The surface covered by the binder was a set of strands and an adjoining loop on a FlgD immunoglobulin-like domain containing protein from Flavobacteriaceae. It combined a largely hydrophobic center with lysines around the edge, and the binder was a helical miniprotein of 77 residues. All structures and rankings described here came from computation, and no affinity was measured.

Target sequence: INLTNVLNYPNPFVNYTEFWFNHNRPFEPLEVQVQIFTITGKIVKTINQTVTTEGFLSRQIQWDGLDDFGSKIGKGVYVYKLTVRSTLNGNTAEKIEKLVIL

Starting binder sequence: MSLEELFEENKKRMSRYALRFFRKYLRVQEEMEENGEDSEEVEELEEEMEEIFEEMSYEEKMEVGDFMVIFIEALLS

Folding the sequences together gives this model.
């Protein structure tokens, strides 16, 4: 599995963003995990979602800026890890990127 | 490569605030290995890191974010 063009849009954002990625496995269910970390390295949000796309782009994973307890995450710079796992063979790909909350 | 070695490779590109921040980040990682993630020392160090970060300019905060991507990637790989 190949993972390219990982980003979130809008970025910076206030209360809504989408995690985008390109992949090479159309029509296949993909298990996606997005882990969001504070600047000190603590996990504040984990998103687990299975996506299937007809093309090579997913924009299906959305985030409202709330942590795992439903509390608003403050303004700042955060880091996230997006991991995709193929449900057919178990291969994974991952990318780490920066995001900004206003 | 260890986190200490990664820090040494990158420190010449760091501002004074970024150097202070990442030296504490290294101490946090050491303390977690020795005493666990829930220790009071880890919490105190993380609070100090947040205080340093808040005093940084916008450009310095972006710099720290860029370096943190590098360090987290190494930690999780």

In the starting model, the binder's fourth helix lay across the target's strands, with Met62, Val69, Ile72, Glu73 and Leu76 covering target residues Phe37, Val77, Val79, Lys81 and Ile96 to Lys98. Binder residues Phe21, Phe53, Val64 and Met68 surrounded Ile39 of the target loop, and binder Met49 rested on the adjacent Thr40. Binder Glu46 and Asp66 formed salt bridges with target Lys42 and Lys98, respectively. Each subsequent design was made from, and compared with, the best one so far, termed the working design. All substitutions were in the binder.

The design carrying M68I and L76Y ranked lower than the starting binder. In the fourth helix, Met68 had packed against target Ile39 and Val79, and Leu76 against target Lys81. The variant could not be placed on the target with confidence. A branched isoleucine or a bulkier tyrosine may have fitted poorly, but their effects could not be separated, and neither was kept.

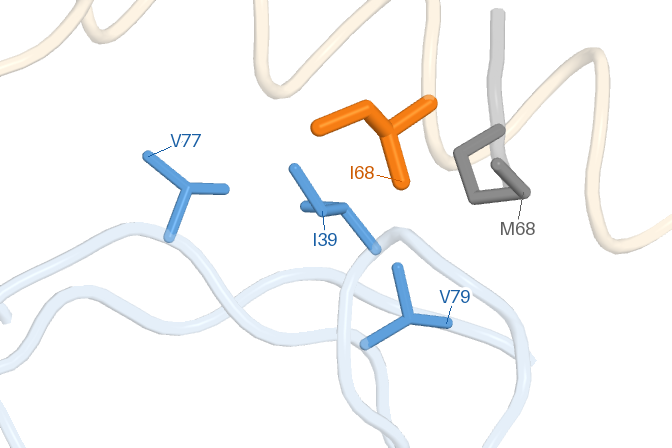
M68I near target Ile39, Val77 and Val79, with the old side chain in gray, the new one in orange and target residues in blue. In every panel, a dashed line is a polar contact in that particular model; a bond that most other predictions lack is treated as absent in the text.

With I72V and E73N, predicted affinity was essentially unchanged. The smaller Val72 touched target Ile96 instead of Phe37 and Val79, while Asn73 retained the packing on Ile96 and added a hydrogen bond to its backbone. Elsewhere, binder Glu50 reached target Thr40 and binder Phe53 left target Val77. Gains and losses apparently balanced, and the starting binder remained the working design.

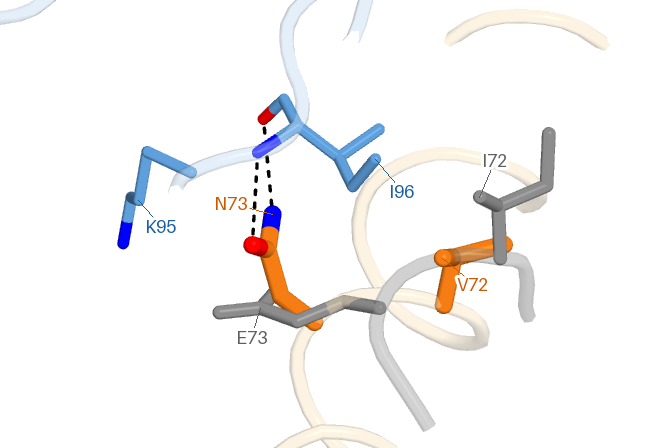
I72V and E73N near target Lys95 and Ile96, with the old binder laid onto the new pose.

Combining G65W with D66Y weakened the modelled interaction. Gly65, in the fourth helix, had lain just within reach of target Ile39, Val77, Val79 and Lys98, and Asp66 had paired with that lysine. No reliable binding arrangement emerged. Crowding by tryptophan and loss of the negative charge were both plausible causes, and the pair was discarded.

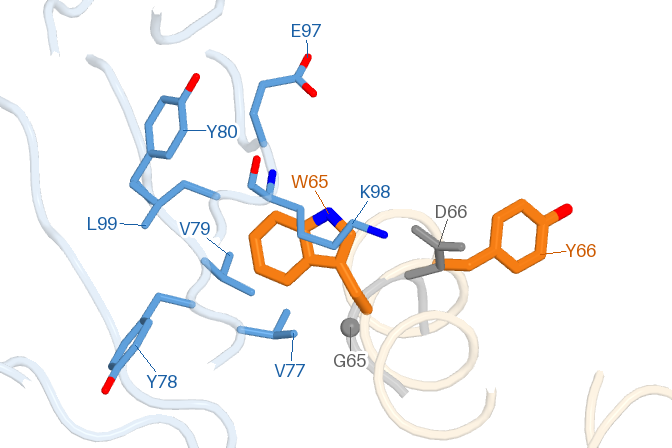
G65W and D66Y laid onto the earlier design's pose, near target Val77 to Tyr80 and Glu97 to Leu99.

G65F alone was also inferior by the score. Although Asp66 was still present, the binder's placement again became uncertain, so a large ring at position 65 was sufficient to disturb the model. Glycine, which has no side chain, probably allowed the helix to approach the strands closely, and it was retained.

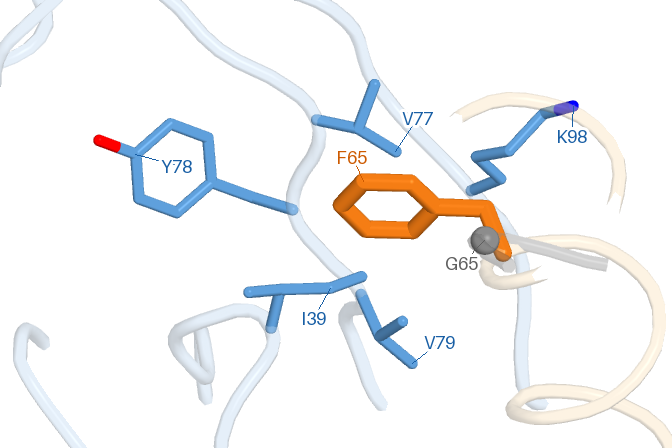
G65F laid onto the earlier design's pose, near target Ile39, Val77 to Val79 and Lys98.

The substitution M68Q raised predicted affinity by a large margin. Glutamine preserved methionine's packing on target Ile39 and Val79 and added a hydrogen bond to the backbone of Ile39. Both side chains are long and unbranched near the helix, but the amide can also satisfy a polar backbone group in the loop, which likely explained the gain. This variant became the working design.

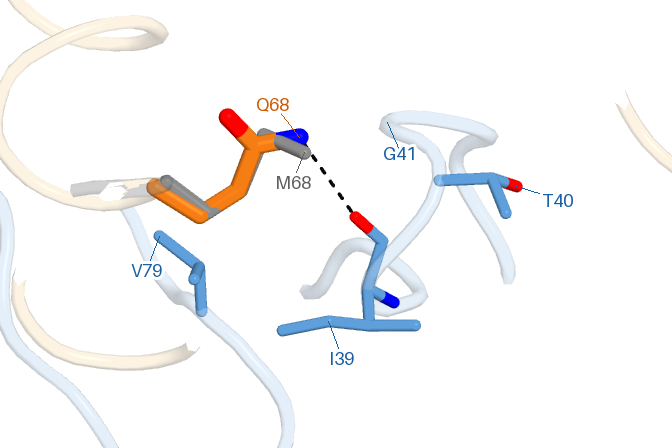
M68Q near target Ile39, Thr40, Gly41 and Val79.

When F21W and E50D were introduced, the modelled interface deteriorated sharply. Trp21, in the second helix, still packed on target Ile39, whereas Asp50, in the third, lost glutamate's marginal contact with target Thr40. Binder Phe53 also lost Ile39, and binder Gln68 lost target Val79. The larger indole may have displaced its neighbors around the loop, although a contribution from Asp50 could not be excluded. Both substitutions were dropped.

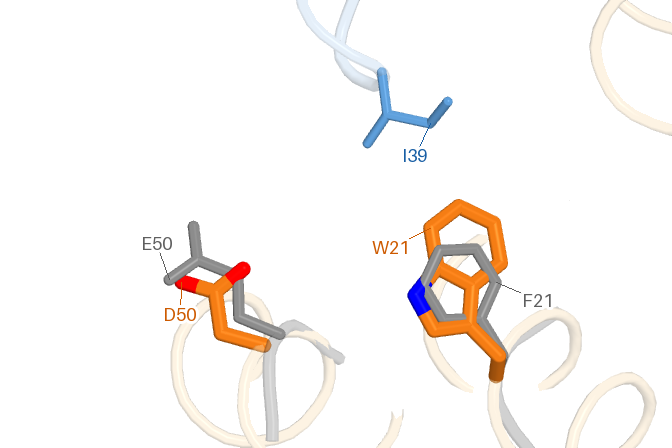
F21W and E50D near target Ile39, with the old binder laid onto the new pose.

A design with R13G and R16P ranked higher. Neither position, in the first and second helices respectively, had a steady contact with the target before or after, so the contacts did not explain the result. Glycine and proline can suit the turn between helices, but such an effect on the fold remained conjecture. Both were carried into the working design.

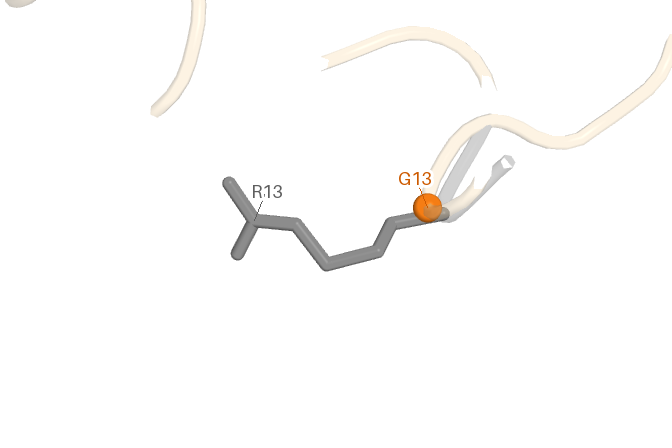
R13G, with no target residue close enough to be drawn.

Predicted affinity fell steeply with M49R and V69M. Met49, in the third helix, had covered target Thr40, and Val69 had sat centrally against target Val79, Ile96, Glu97 and Lys98. The modelled complex was too uncertain to assign new contacts. Arginine brought positive charge toward a lysine-rich surface, and methionine may have been too long for the space that valine filled. Either could have been responsible, and neither was adopted.

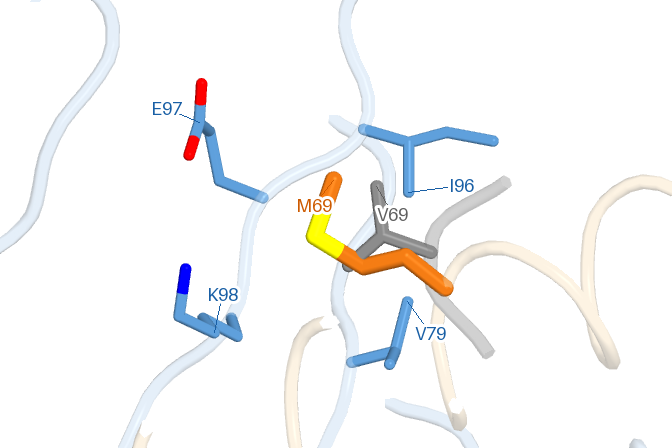
V69M near target Val79, Ile96, Glu97 and Lys98.

For Y25F with I72M, the modelled interaction grew stronger. Phe25, in the second helix, packed on target Thr40 as tyrosine had. Ile72 had contacted only target Val79 in the working design, but Met72 also reached Phe37, Gly41 and Ile96. Nearby, binder Glu73 gained a salt bridge with target Lys95, and binder Leu76 gained packing and a backbone hydrogen bond with target Lys81. The flexible methionine plausibly filled the hydrophobic patch more completely, though it was not tested alone. Both substitutions entered the working design.

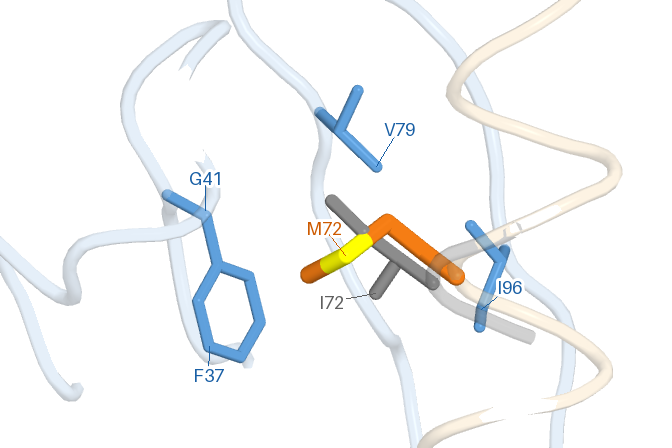
I72M near target Phe37, Gly41, Val79 and Ile96.

M32K together with L76F left the ranking about level. Position 32, in the second helix, made no steady target contact with either side chain. Phe76 covered target Phe37, Lys81 and Ile96 as leucine had, but lacked the backbone hydrogen bond to Lys81. Binder Phe25 also lost target Thr40, and binder Met72 lost Ile96. The end of the fourth helix thus seemed to tolerate a ring without benefit, and the working design was unchanged.

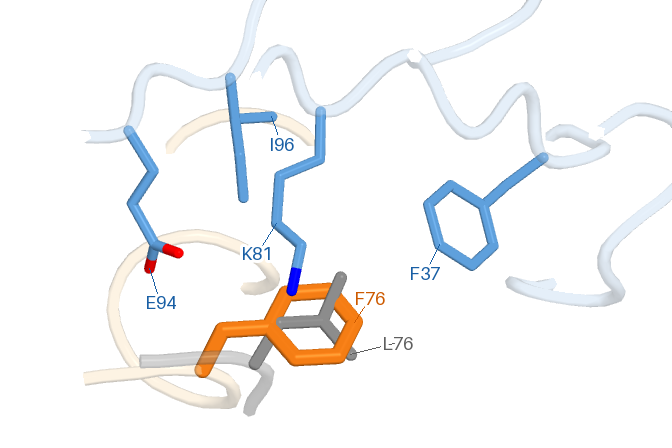
L76F near target Phe37, Lys81, Glu94 and Ile96.

The single substitution E46D made no appreciable difference to predicted affinity. In the working design, Glu46 of the third helix only grazed target Thr40 and Lys42. Aspartate formed a hydrogen bond with Thr40, and both packed against and formed a salt bridge with Lys42. These polar contacts may have gained little over contact with water, and the substitution was not kept.

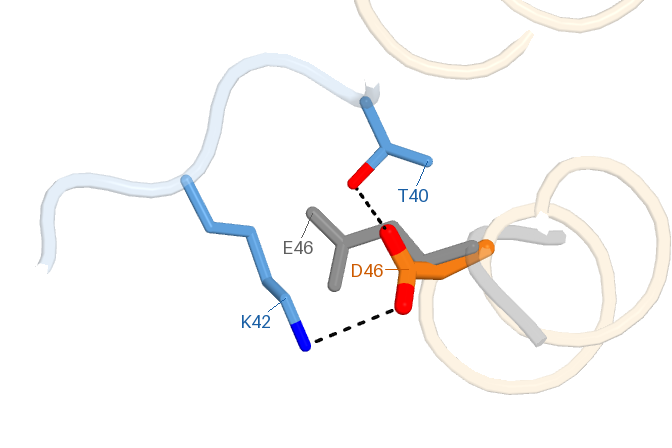
E46D near target Thr40 and Lys42.

The F53V design was inferior to the working design by the score. From the third helix, phenylalanine had spanned target Ile39 and Val77, whereas valine made only a glancing contact with Ile39. Since nothing else was substituted, the decline suggested that a large hydrophobic side chain was needed to bridge the loop and the strand. Phe53 was retained.

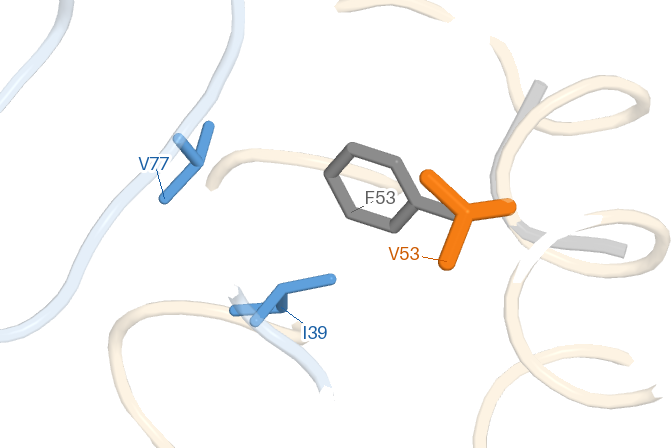
F53V near target Ile39 and Val77.

Pairing G65R with V69E made the modelled interaction much weaker. Gly65 had sat close to the strands, and Val69 had packed on target Val79 and Ile96 to Lys98. The variant yielded no dependable placement. Arginine probably crowded the same space as the earlier rings at position 65, while glutamate would have put a charge against hydrophobic residues. The pair was rejected, with their separate contributions unresolved.

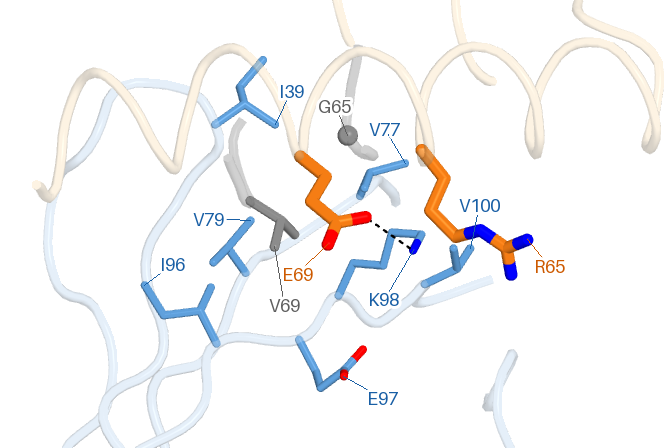
G65R and V69E near target Ile39, Val77, Val79, Ile96 to Lys98 and Val100.

With V28L and E50H, the modelled interface neither improved nor deteriorated noticeably. Leu28, in the second helix, just reached target Thr40, with which valine had made no steady contact. His50 packed on the same threonine, which glutamate had only brushed. Further coverage of a residue already contacted by binder Phe25 and Met49 appeared to add little, and neither substitution was carried forward.

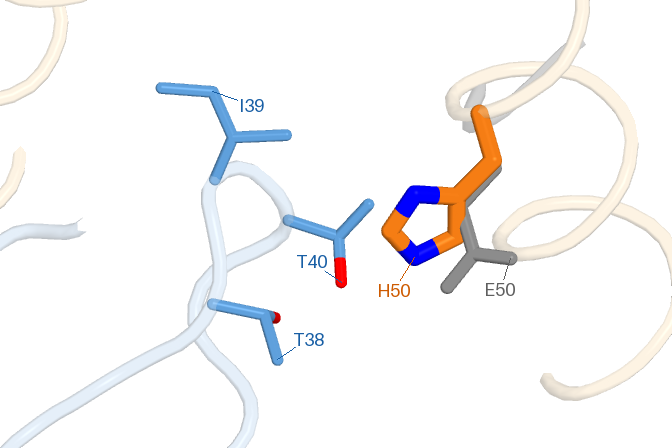
E50H near target Thr38, Ile39 and Thr40.

The design containing M49F and E73Q ranked far lower. Phe49 packed on target Ile39 rather than Thr40, and the neutral Gln73 kept target Ile96 but lost the salt bridge to Lys95. The binder shifted: its Met32 and Glu46 moved onto Thr40, and its Phe53 left Ile39 for target Lys75. Binder Phe25 lost Thr40, and binder Met62 lost a backbone hydrogen bond to target Lys98. Because the uncharged Asn73 had been tolerated in an earlier pair, the rigid ring at position 49 was the likelier cause, though this was not isolated. Both were discarded.

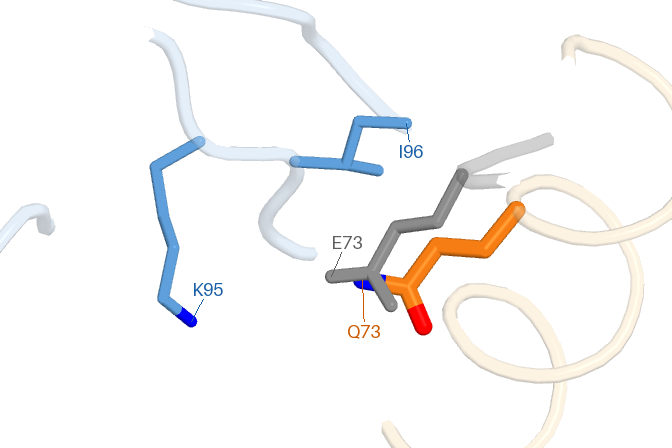
E73Q near target Lys95 and Ile96.

Predicted affinity held steady with M32K and K61Q. Lys32 came marginally within reach of target Gly41, where methionine had made no steady contact. Gln61, in the fourth helix, skimmed target Val77 just as lysine had. Both positions appeared peripheral, and the working design was retained.

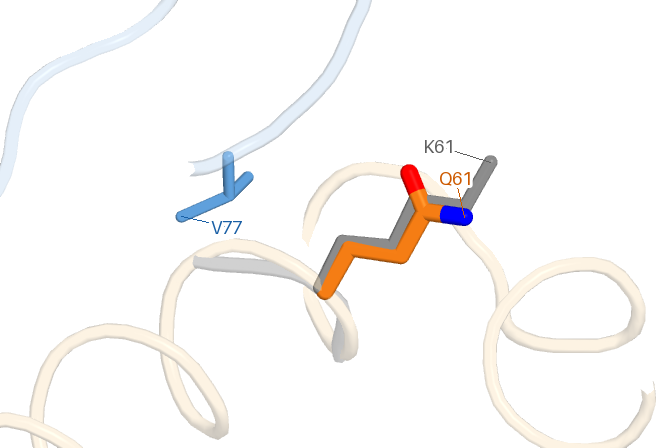
K61Q near target Val77.

G65F combined with E73D caused a marked deterioration of the modelled interface. Gly65 had lain close to target Ile39, Val77, Val79 and Lys98, while Glu73 had engaged target Lys95 and Ile96. The binder could no longer be positioned confidently. G65F had already produced this behavior alone, so the effect of the shorter acid could not be judged. Neither substitution was kept.

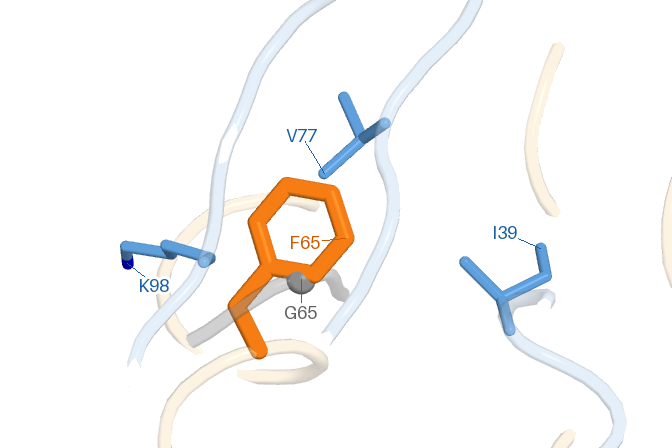
G65F near target Ile39, Val77 and Lys98.

The Y17L design ranked about the same as the working design. Neither tyrosine nor leucine at this second-helix position contacted the target steadily, and the accompanying loss of packing between binder Met72 and target Ile96 had no evident cost. The substitution was not adopted.

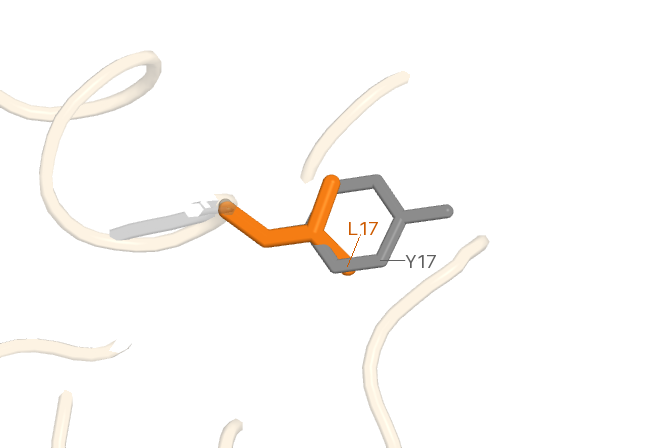
Y17L, with no target residue close enough to be drawn.

The best design overall carried R13G, R16P, Y25F, M68Q and I72M. It was far superior to the starting binder by the score, and its interface was predicted with confidence.

Final binder sequence: MSLEELFEENKKGMSPYALRFFRKFLRVQEEMEENGEDSEEVEELEEEMEEIFEEMSYEEKMEVGDFQVIFMEALLS

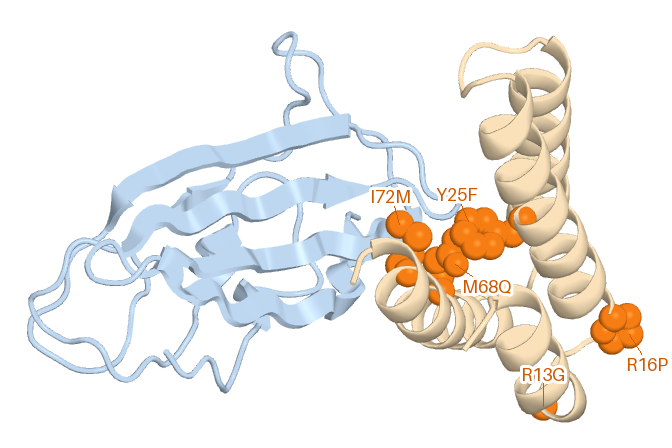
The final complex, with the target in pale blue, the binder in pale orange and side chains that differ from the start as orange spheres.

Taken together, the predictions favored a binder that enclosed the target loop and laid a helix closely along the strands. Target Ile39 was surrounded by binder Phe21, Phe53, Val64 and Gln68, while binder Phe25 and Met49 covered target Thr40. The clearest preferences here were for a large hydrophobic residue at position 53 and a glutamine at 68, able both to pack and to hydrogen-bond to the loop backbone. Along the fourth helix, the models favored glycine at 65, a compact valine at 69, a flexible methionine at 72 and a hydrophobic residue at 76, together covering target Phe37, Val79 and Ile96. At the edge, binder Asp66 and Glu73 complemented target Lys98 and Lys95, and binder Met62 anchored on Lys98 and Val100.

The predictions argued most directly against bulk at position 65 and a small side chain at 53. Tryptophan at 21, arginine or phenylalanine at 49, and methionine or glutamate at 69 also appeared best avoided, although each was tested only in a pair. Additional peripheral contacts with target Thr40 and Lys42 brought no clear predicted benefit.